Client: My target is a Fis family transcriptional regulator from Pseudomonadota: MKPPKVPVEDPLRTMPRDAVPLFAYSGRSGGHMRLMTLAMPVMANLYQQFASPSLEVQLANRDGEILRIIGTTAERRSGNGAPALSLAAPIHGTDGCLLILTDHASTSREKCDHMQAVLQTTVEMIEHRLVETDERGFLRLHFHTRQALLGGPLEALAVFDQDSRFVAVNRTAAALLSLDGNLAHLRCADCFDVQWLNLVGYASLHLAAPFPLRTCAGAHVFARSTLSQGIA

My starting binder is this nanobody: QVKLEESGGGLVQAGRSLRLSCAASEHSSSINLVGWFRQAPGKERESVAVIFIDFGYTSYADSVKGRFTISRDNAKKTLYLQMNSLKPEDTAVYYCAALFVGDGYTVSWGQGTQVTVSS

Computed backbone of the complex, before any changes:
Amino acid sequence: MKPPKVPVEDPLRTMPRDAVPLFAYSGRSGGHMRLMTLAMPVMANLYQQFASPSLEVQLANRDGEILRIIGTTAERRSGNGAPALSLAAPIHGTDGCLLILTDHASTSREKCDHMQAVLQTTVEMIEHRLVETDERGFLRLHFHTRQALLGGPLEALAVFDQDSRFVAVNRTAAALLSLDGNLAHLRCADCFDVQWLNLVGYASLHLAAPFPLRTCAGAHVFARSTLSQGIA
Amino acid sequence: QVKLEESGGGLVQAGRSLRLSCAASEHSSSINLVGWFRQAPGKERESVAVIFIDFGYTSYADSVKGRFTISRDNAKKTLYLQMNSLKPEDTAVYYCAALFVGDGYTVSWGQGTQVTVSS
Repeated sequence: MKPPKVPVEDPLRTMPRDAVPLFAYSGRSGGHMRLMTLAMPVMANLYQQFASPSLEVQLANRDGEILRIIGTTAERRSGNGAPALSLAAPIHGTDGCLLILTDHASTSREKCDHMQAVLQTTVEMIEHRLVETDERGFLRLHFHTRQALLGGPLEALAVFDQDSRFVAVNRTAAALLSLDGNLAHLRCADCFDVQWLNLVGYASLHLAAPFPLRTCAGAHVFARSTLSQGIA
Repeated sequence: QVKLEESGGGLVQAGRSLRLSCAASEHSSSINLVGWFRQAPGKERESVAVIFIDFGYTSYADSVKGRFTISRDNAKKTLYLQMNSLKPEDTAVYYCAALFVGDGYTVSWGQGTQVTVSS
């Protein structure tokens, strides 16, 4: 995977807070504000945990325009004469936005493998936040075959509208439900062996403990459900 | 609308038992009595025991496991909570909850029955 070319100066600017349901790449549209707001804490945490002064963490749109940079500028690192290592991964649900890790110091096979694993995990954390906060959502279903993963960014997450239609899923949910990315015409009952109105009722009870749920493929999961803001 | 009526509460000494009952005012098949909740003064309402009707699974709060048993009598449309080995910490207003599946969904709550456990 080849990363996009990164400008030397900071191309990011404050975006308007207009609600745009699709990520727009115009500097005036405000289409990246939600992504930037949700991604920045995750990117900052990555930078701190990686503990390398030569690391840059960048968020870019599909055209390669840099939306945010955390870490050193490319100027301070490119002067060493060593080639930079850049790895990029797409952030699903953002119309082609990328997370980019660049290390301006020397590289090794071991460091590259570590950076790839960290990149993938960070992308999945950002995707979880995007799905969880999808404005179209009415009910959020958190689930996994392993109860220990509930409540964390590696859990499966599916979001539904008021008519039980799938709005969004993260990668773990897509894998567990064997979804191939097309959510059109799918409803909760197509994937889970539960009456939709009962599931909404359970969410309305604000239960602390997870409950069992079966997928239509026969898998057993532990689940928690919540209703979106404005539902008492 | 559906009214839920709890009964069986009262003052009881620690170590004793009580049995709570909850009946719905209507006998519609769209009303499902599913759980008991409680609220102590100054605290949020918490689940005590819940029946998940889709799976035949029953969940209990950790603080009551082994002491409390929830049951349903579908013929009588009545939900019960058998509370054994009562502790002062069980003192609360107990509410039953029902899921109503009519033209949409609703959760209905009873008015509550006081349980007071003295040491």

How does it sit?

Consultant: Every structure and binding effect here is a prediction, not an experimental finding. The nanobody covers a target helix, L197 to L205, and the loop and strand beyond it. Residues numbered below 120 in this discussion are the binder's; higher ones are the target's.

In CDR2, F52 lies against Y202, L207 and F211, while D54 hydrogen-bonds to N198, Y202 and the Q195 backbone. CDR3 lines the helix, and framework residues F37 and W109 meet L205.

Client: F55 touches target V194, P212 and L213, while G56 has no steady contact. If the binder carried F55→I and G56→D, would binding get stronger?

Consultant: Yes, it is predicted to get stronger, and this variant becomes the current lead. I55 only grazes the target and D56 has no steady partner, but Y57 gains F211 and D54 shifts its packing from V194 to Q195. The loop may settle better, though neither substitution can be credited alone.

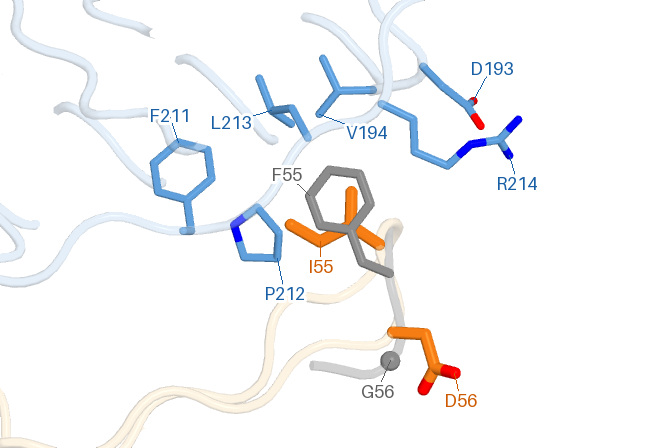
F55→I and G56→D near target V194, P212 and L213, with old side chains gray, new ones orange and target residues blue. Only one of the repeated predictions is pictured each time, with dashes for its possible hydrogen bonds; a bond that most other predictions lack is treated as absent in the text.

Client: F100 in CDR3 has no steady target contact. Is F100→K enhancing, neutral or detrimental for affinity?

Consultant: Neutral, as modelled, so the lead stays. Lysine finds no partner either, which probably explains the tolerance.

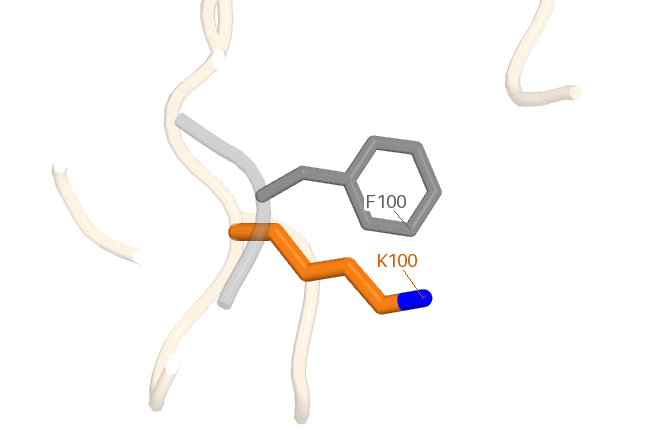
F100→K, with no target residue close enough to draw.

Client: Y105 rests on target V200 and S204. Is Y105→F likely to hurt the interaction?

Consultant: No, the predicted interaction stays about the same, and the lead is unchanged. F105 keeps both contacts and adds G201, suggesting that the hydroxyl contributes little.

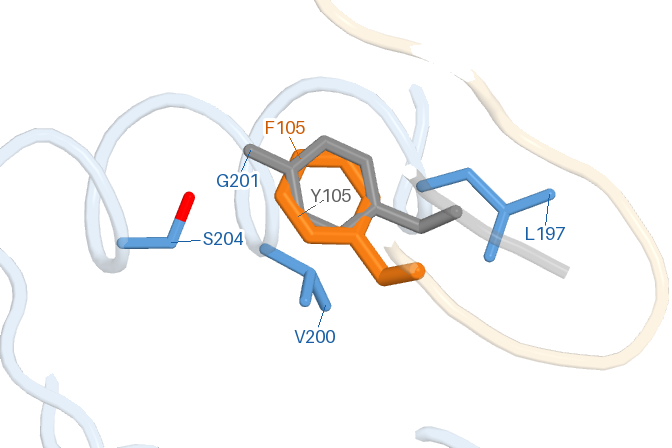
Y105→F beside target V200, G201 and S204.

Client: Y57 lies against target F211 and P212, and V101 against L197. What do Y57→L and V101→A do to the strength of the complex?

Consultant: They greatly weaken it in the prediction and are dropped. This variant cannot be placed reliably on the target. Smaller side chains may lose packing on both strand and helix, but their effects cannot be separated.

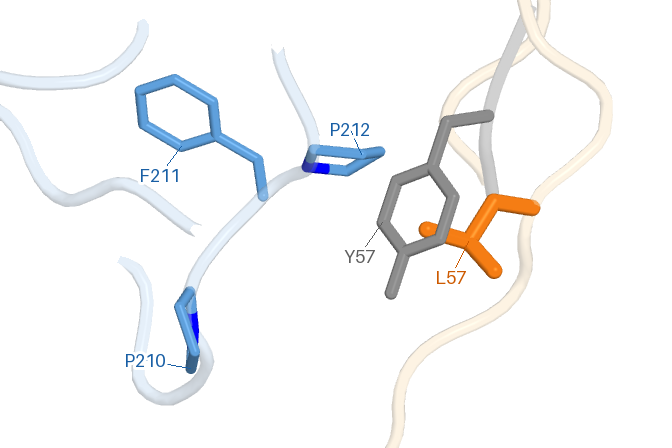
Y57→L beside target P210, F211 and P212.

Client: V107 touches target L205. Does V107→P disrupt association?

Consultant: No, computed association is essentially unaffected, so the lead keeps valine. Proline retains L205 and adds S204, apparently serving equally well as a small nonpolar contact.

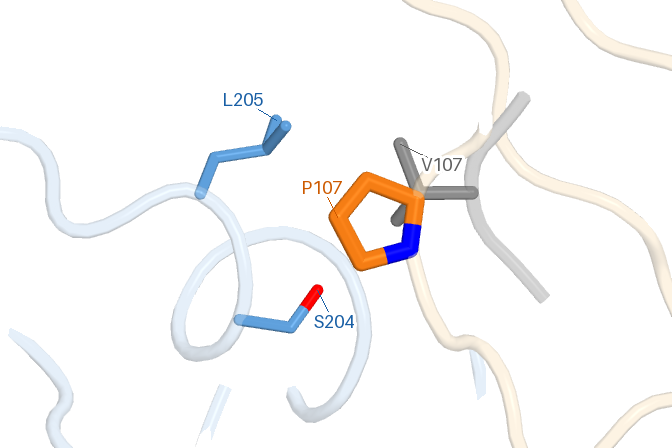
V107→P beside target S204 and L205.

Client: Y57 covers target F211 and P212, while S59 just brushes A209. Would you estimate that Y57→W with S59→Y strengthens, weakens or preserves binding?

Consultant: Preserves it, by this prediction, and neither is adopted. W57 keeps both strand contacts, and Y59 reaches L207 and A209. However, F37 loses L207 and W109 loses L205, so gains and losses may cancel.

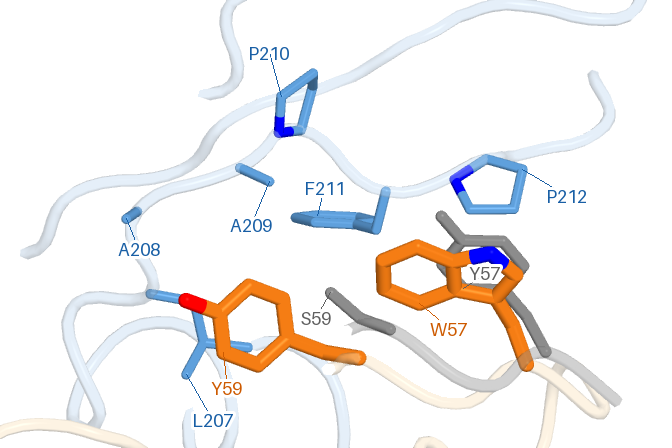
Y57→W and S59→Y near target L207, A209, F211 and P212.

Client: F52 sits against target Y202, L207 and F211. Would F52→A make binding stronger?

Consultant: No, predicted binding stays about the same, and the lead stands. Alanine hardly reaches Y202, and the hydrogen bonds from I53 to Y202 and D54 to Q195 disappear. CDR1 may compensate, since N32 now hydrogen-bonds to N198 and L33 meets Y202 and L205.

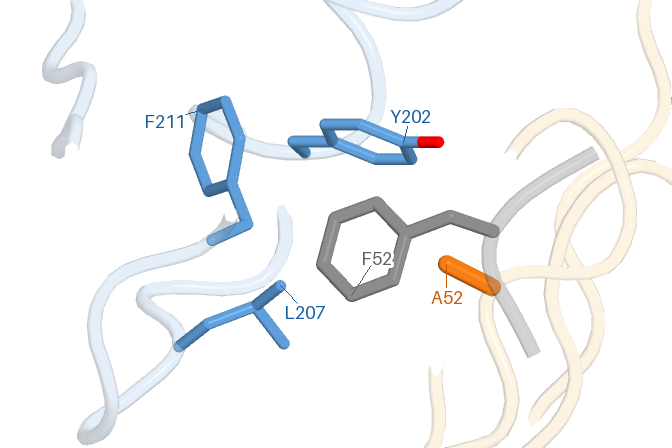
F52→A beside target Y202, L207 and F211.

Client: With F52 back on those residues and Y105 on target V200 and S204, how would you classify F52→L plus Y105→F?

Consultant: Strongly detrimental to predicted affinity, so both are dropped. L52 keeps only Y202, and F105 touches V200 and G201. Y105→F alone is neutral, which points to leucine or the combination. The same hydrogen bonds vanish as with alanine, but the N32 and L33 contacts do not appear, perhaps leaving the loss uncompensated.

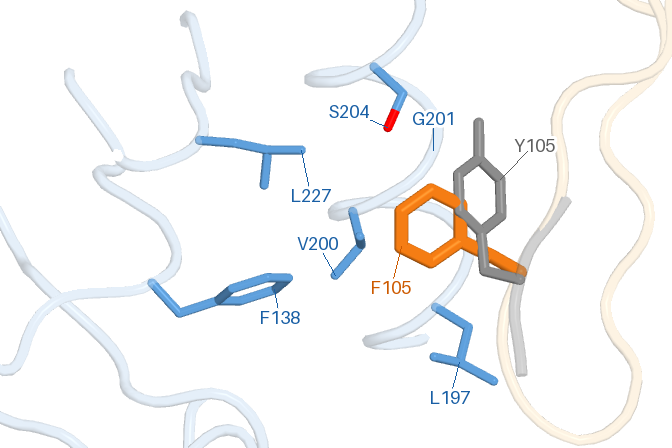
Y105→F near target L197, V200, G201 and S204.

Client: Next to F52 and its three partners, I53 touches target N198 and hydrogen-bonds to Y202 through its own backbone. Are F52→K and I53→L likely to hurt?

Consultant: Yes, they are expected to hurt badly, and the lead stays. No dependable binding arrangement emerges. A charge among largely nonpolar target residues could be costly, although I53→L may contribute too.

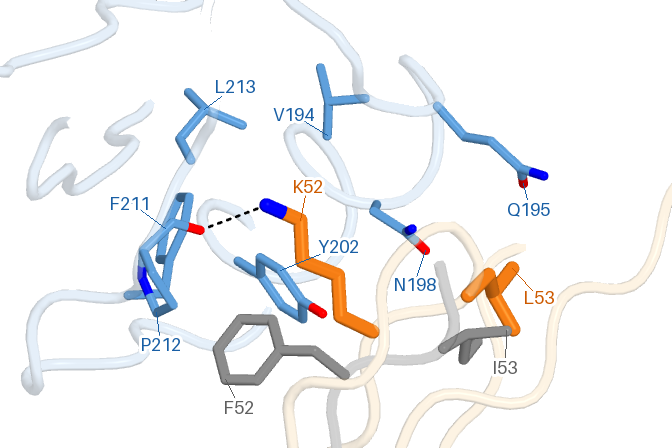
F52→K and I53→L near target N198, Y202 and F211.

Client: Y57 contacts target F211 and P212, and L99 contacts G201, Y202 and L205. What do Y57→D and L99→W do to the complex?

Consultant: They weaken it, as computed, and are not kept. W99 retains leucine's partners, adds L197 and hydrogen-bonds to N198, but D57 only skims P212. Losing the ring on the strand may outweigh those gains, or tryptophan may itself fit poorly.

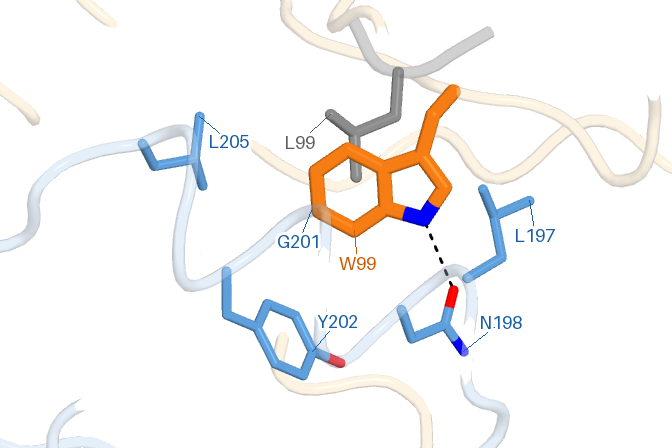
L99→W beside target L197, N198, G201, Y202 and L205.

Client: V50 makes only light contact with target L207 in the current lead. Does V50→K disrupt association?

Consultant: Yes, modelled association is severely disrupted, so valine stays. There is no trustworthy placement to inspect, but a long, charged side chain probably suits the nonpolar surroundings of L207 poorly. A light contact does not mean a position is free to change.

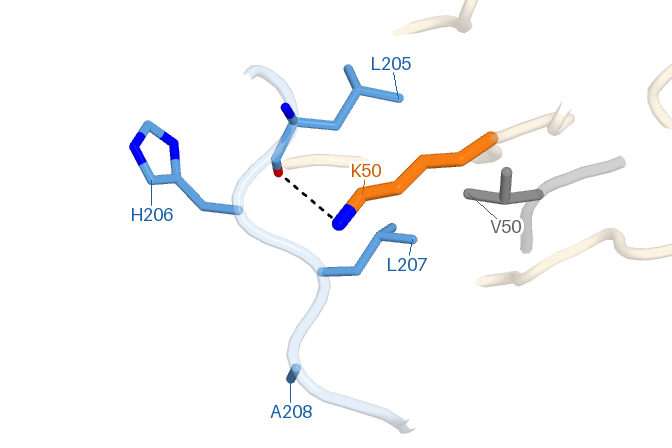
V50→K near target L205, H206, L207 and A208.

Client: D54 hydrogen-bonds to target Q195, N198 and Y202, while S59 grazes A209. What is your best estimate for D54→Y with S59→N?

Consultant: Binding weakens, by this prediction, and the lead is unchanged. Y54 lies against V194, N198 and Y202 without aspartate's hydrogen bonds. N59 bonds to the backbone of A209 and P210, but that apparently cannot replace the lost polar network.

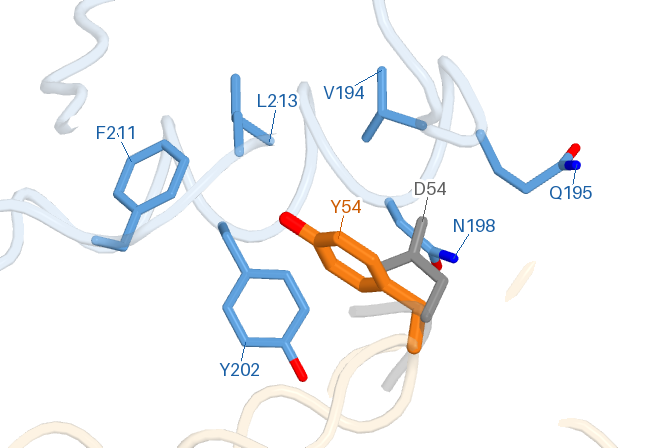
D54→Y near target V194, Q195, N198 and Y202.

Client: Starting again from that D54 network, with L99 on target G201, Y202 and L205, would D54→S and L99→Y strengthen binding?

Consultant: No, it is predicted to weaken sharply instead, and both are dropped. The variant has no reliable docked position. Serine may be too short to maintain the network, or tyrosine may crowd the helix.

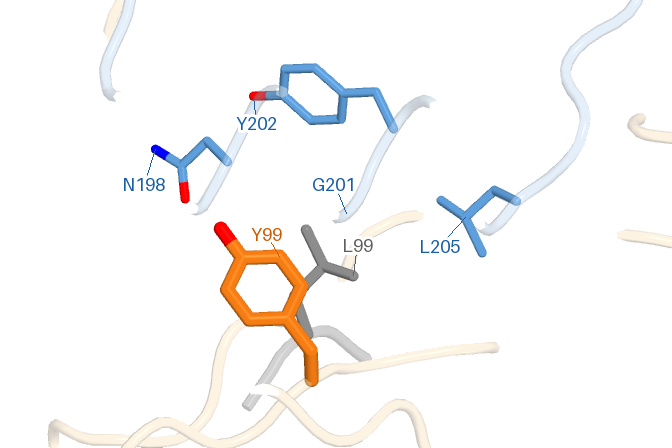
L99→Y, laid onto the earlier design's pose, near target N198, G201, Y202 and L205.

Client: Returning to F52, on target Y202, L207 and F211, is F52→Y enhancing, neutral or detrimental?

Consultant: Enhancing, in the prediction, and it joins I55 and D56 in the current lead. Y52 keeps all three partners. As with alanine, N32 gains its bond to N198 and L33 meets Y202 and L205, while the bonds from I53 to Y202 and D54 to Q195 go. The benefit may come from having both the ring's packing and the CDR1 contacts; the new hydroxyl shows no hydrogen bond to the target.

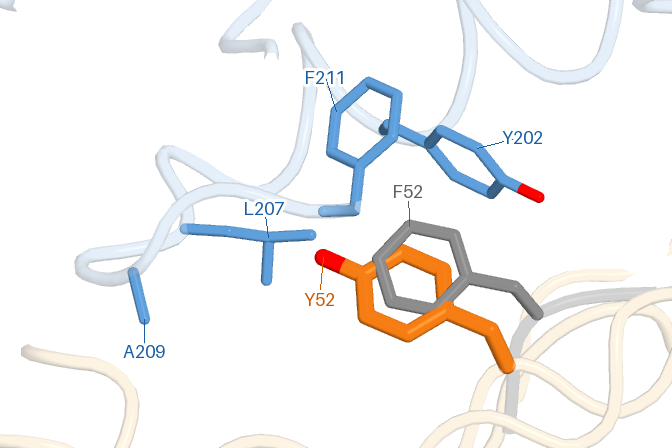
F52→Y beside target Y202, L207, A209 and F211.

Client: L33 now touches target Y202 and L205, and Y57 still covers F211 and P212. Are L33→I and Y57→A likely to hurt?

Consultant: Yes, predicted binding suffers greatly, so neither is kept. I33 retains both partners, whereas A57 keeps P212 but loses F211. The missing ring is the likelier cause, though this variant does not isolate it.

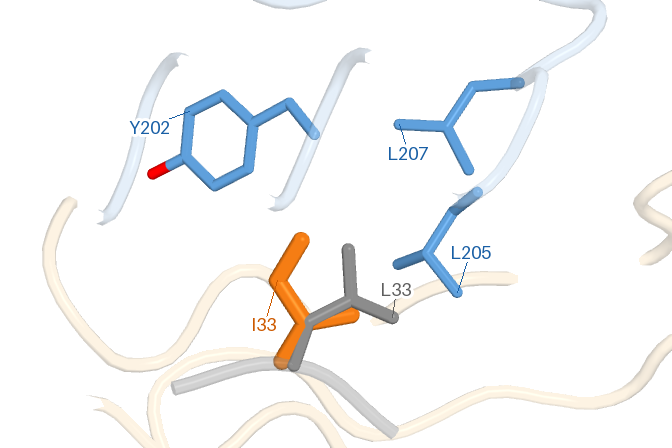
L33→I beside target Y202, L205 and L207.

Client: Which design is best overall?

Consultant: The one carrying F55→I, G56→D and F52→Y. Its interface is modelled with confidence, and it is predicted to bind far better than the start: QVKLEESGGGLVQAGRSLRLSCAASEHSSSINLVGWFRQAPGKERESVAVIYIDIDYTSYADSVKGRFTISRDNAKKTLYLQMNSLKPEDTAVYYCAALFVGDGYTVSWGQGTQVTVSS

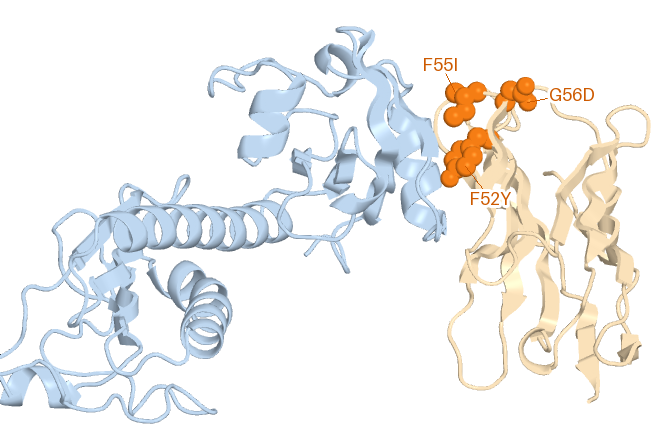
The final complex, with the target pale blue, the binder pale orange and the side chains changed by F52→Y, F55→I and G56→D as orange spheres.

Client: What does this target want from a binder?

Consultant: The predictions favor nonpolar cover over target Y202, L205 and L207, supplied by binder L33, F37, Y52, L99, V107 and W109, with hydrogen bonds from N32 and D54 to target N198. Tyrosine does best of the residues tried at 52, though size alone is no guide, since alanine is tolerated. I55 and D56 are favored as a pair.

An aromatic ring at 57 appears to suit target F211 and P212: every variant without one fares worse, although each carries a second substitution. Positions 100, 105 and 107 tolerate lysine, phenylalanine and proline respectively, without gain.

The predictions argue against lysine at 50 and, from paired substitutions only, against lysine or leucine at 52, replacing D54, or putting a bulky aromatic at 99.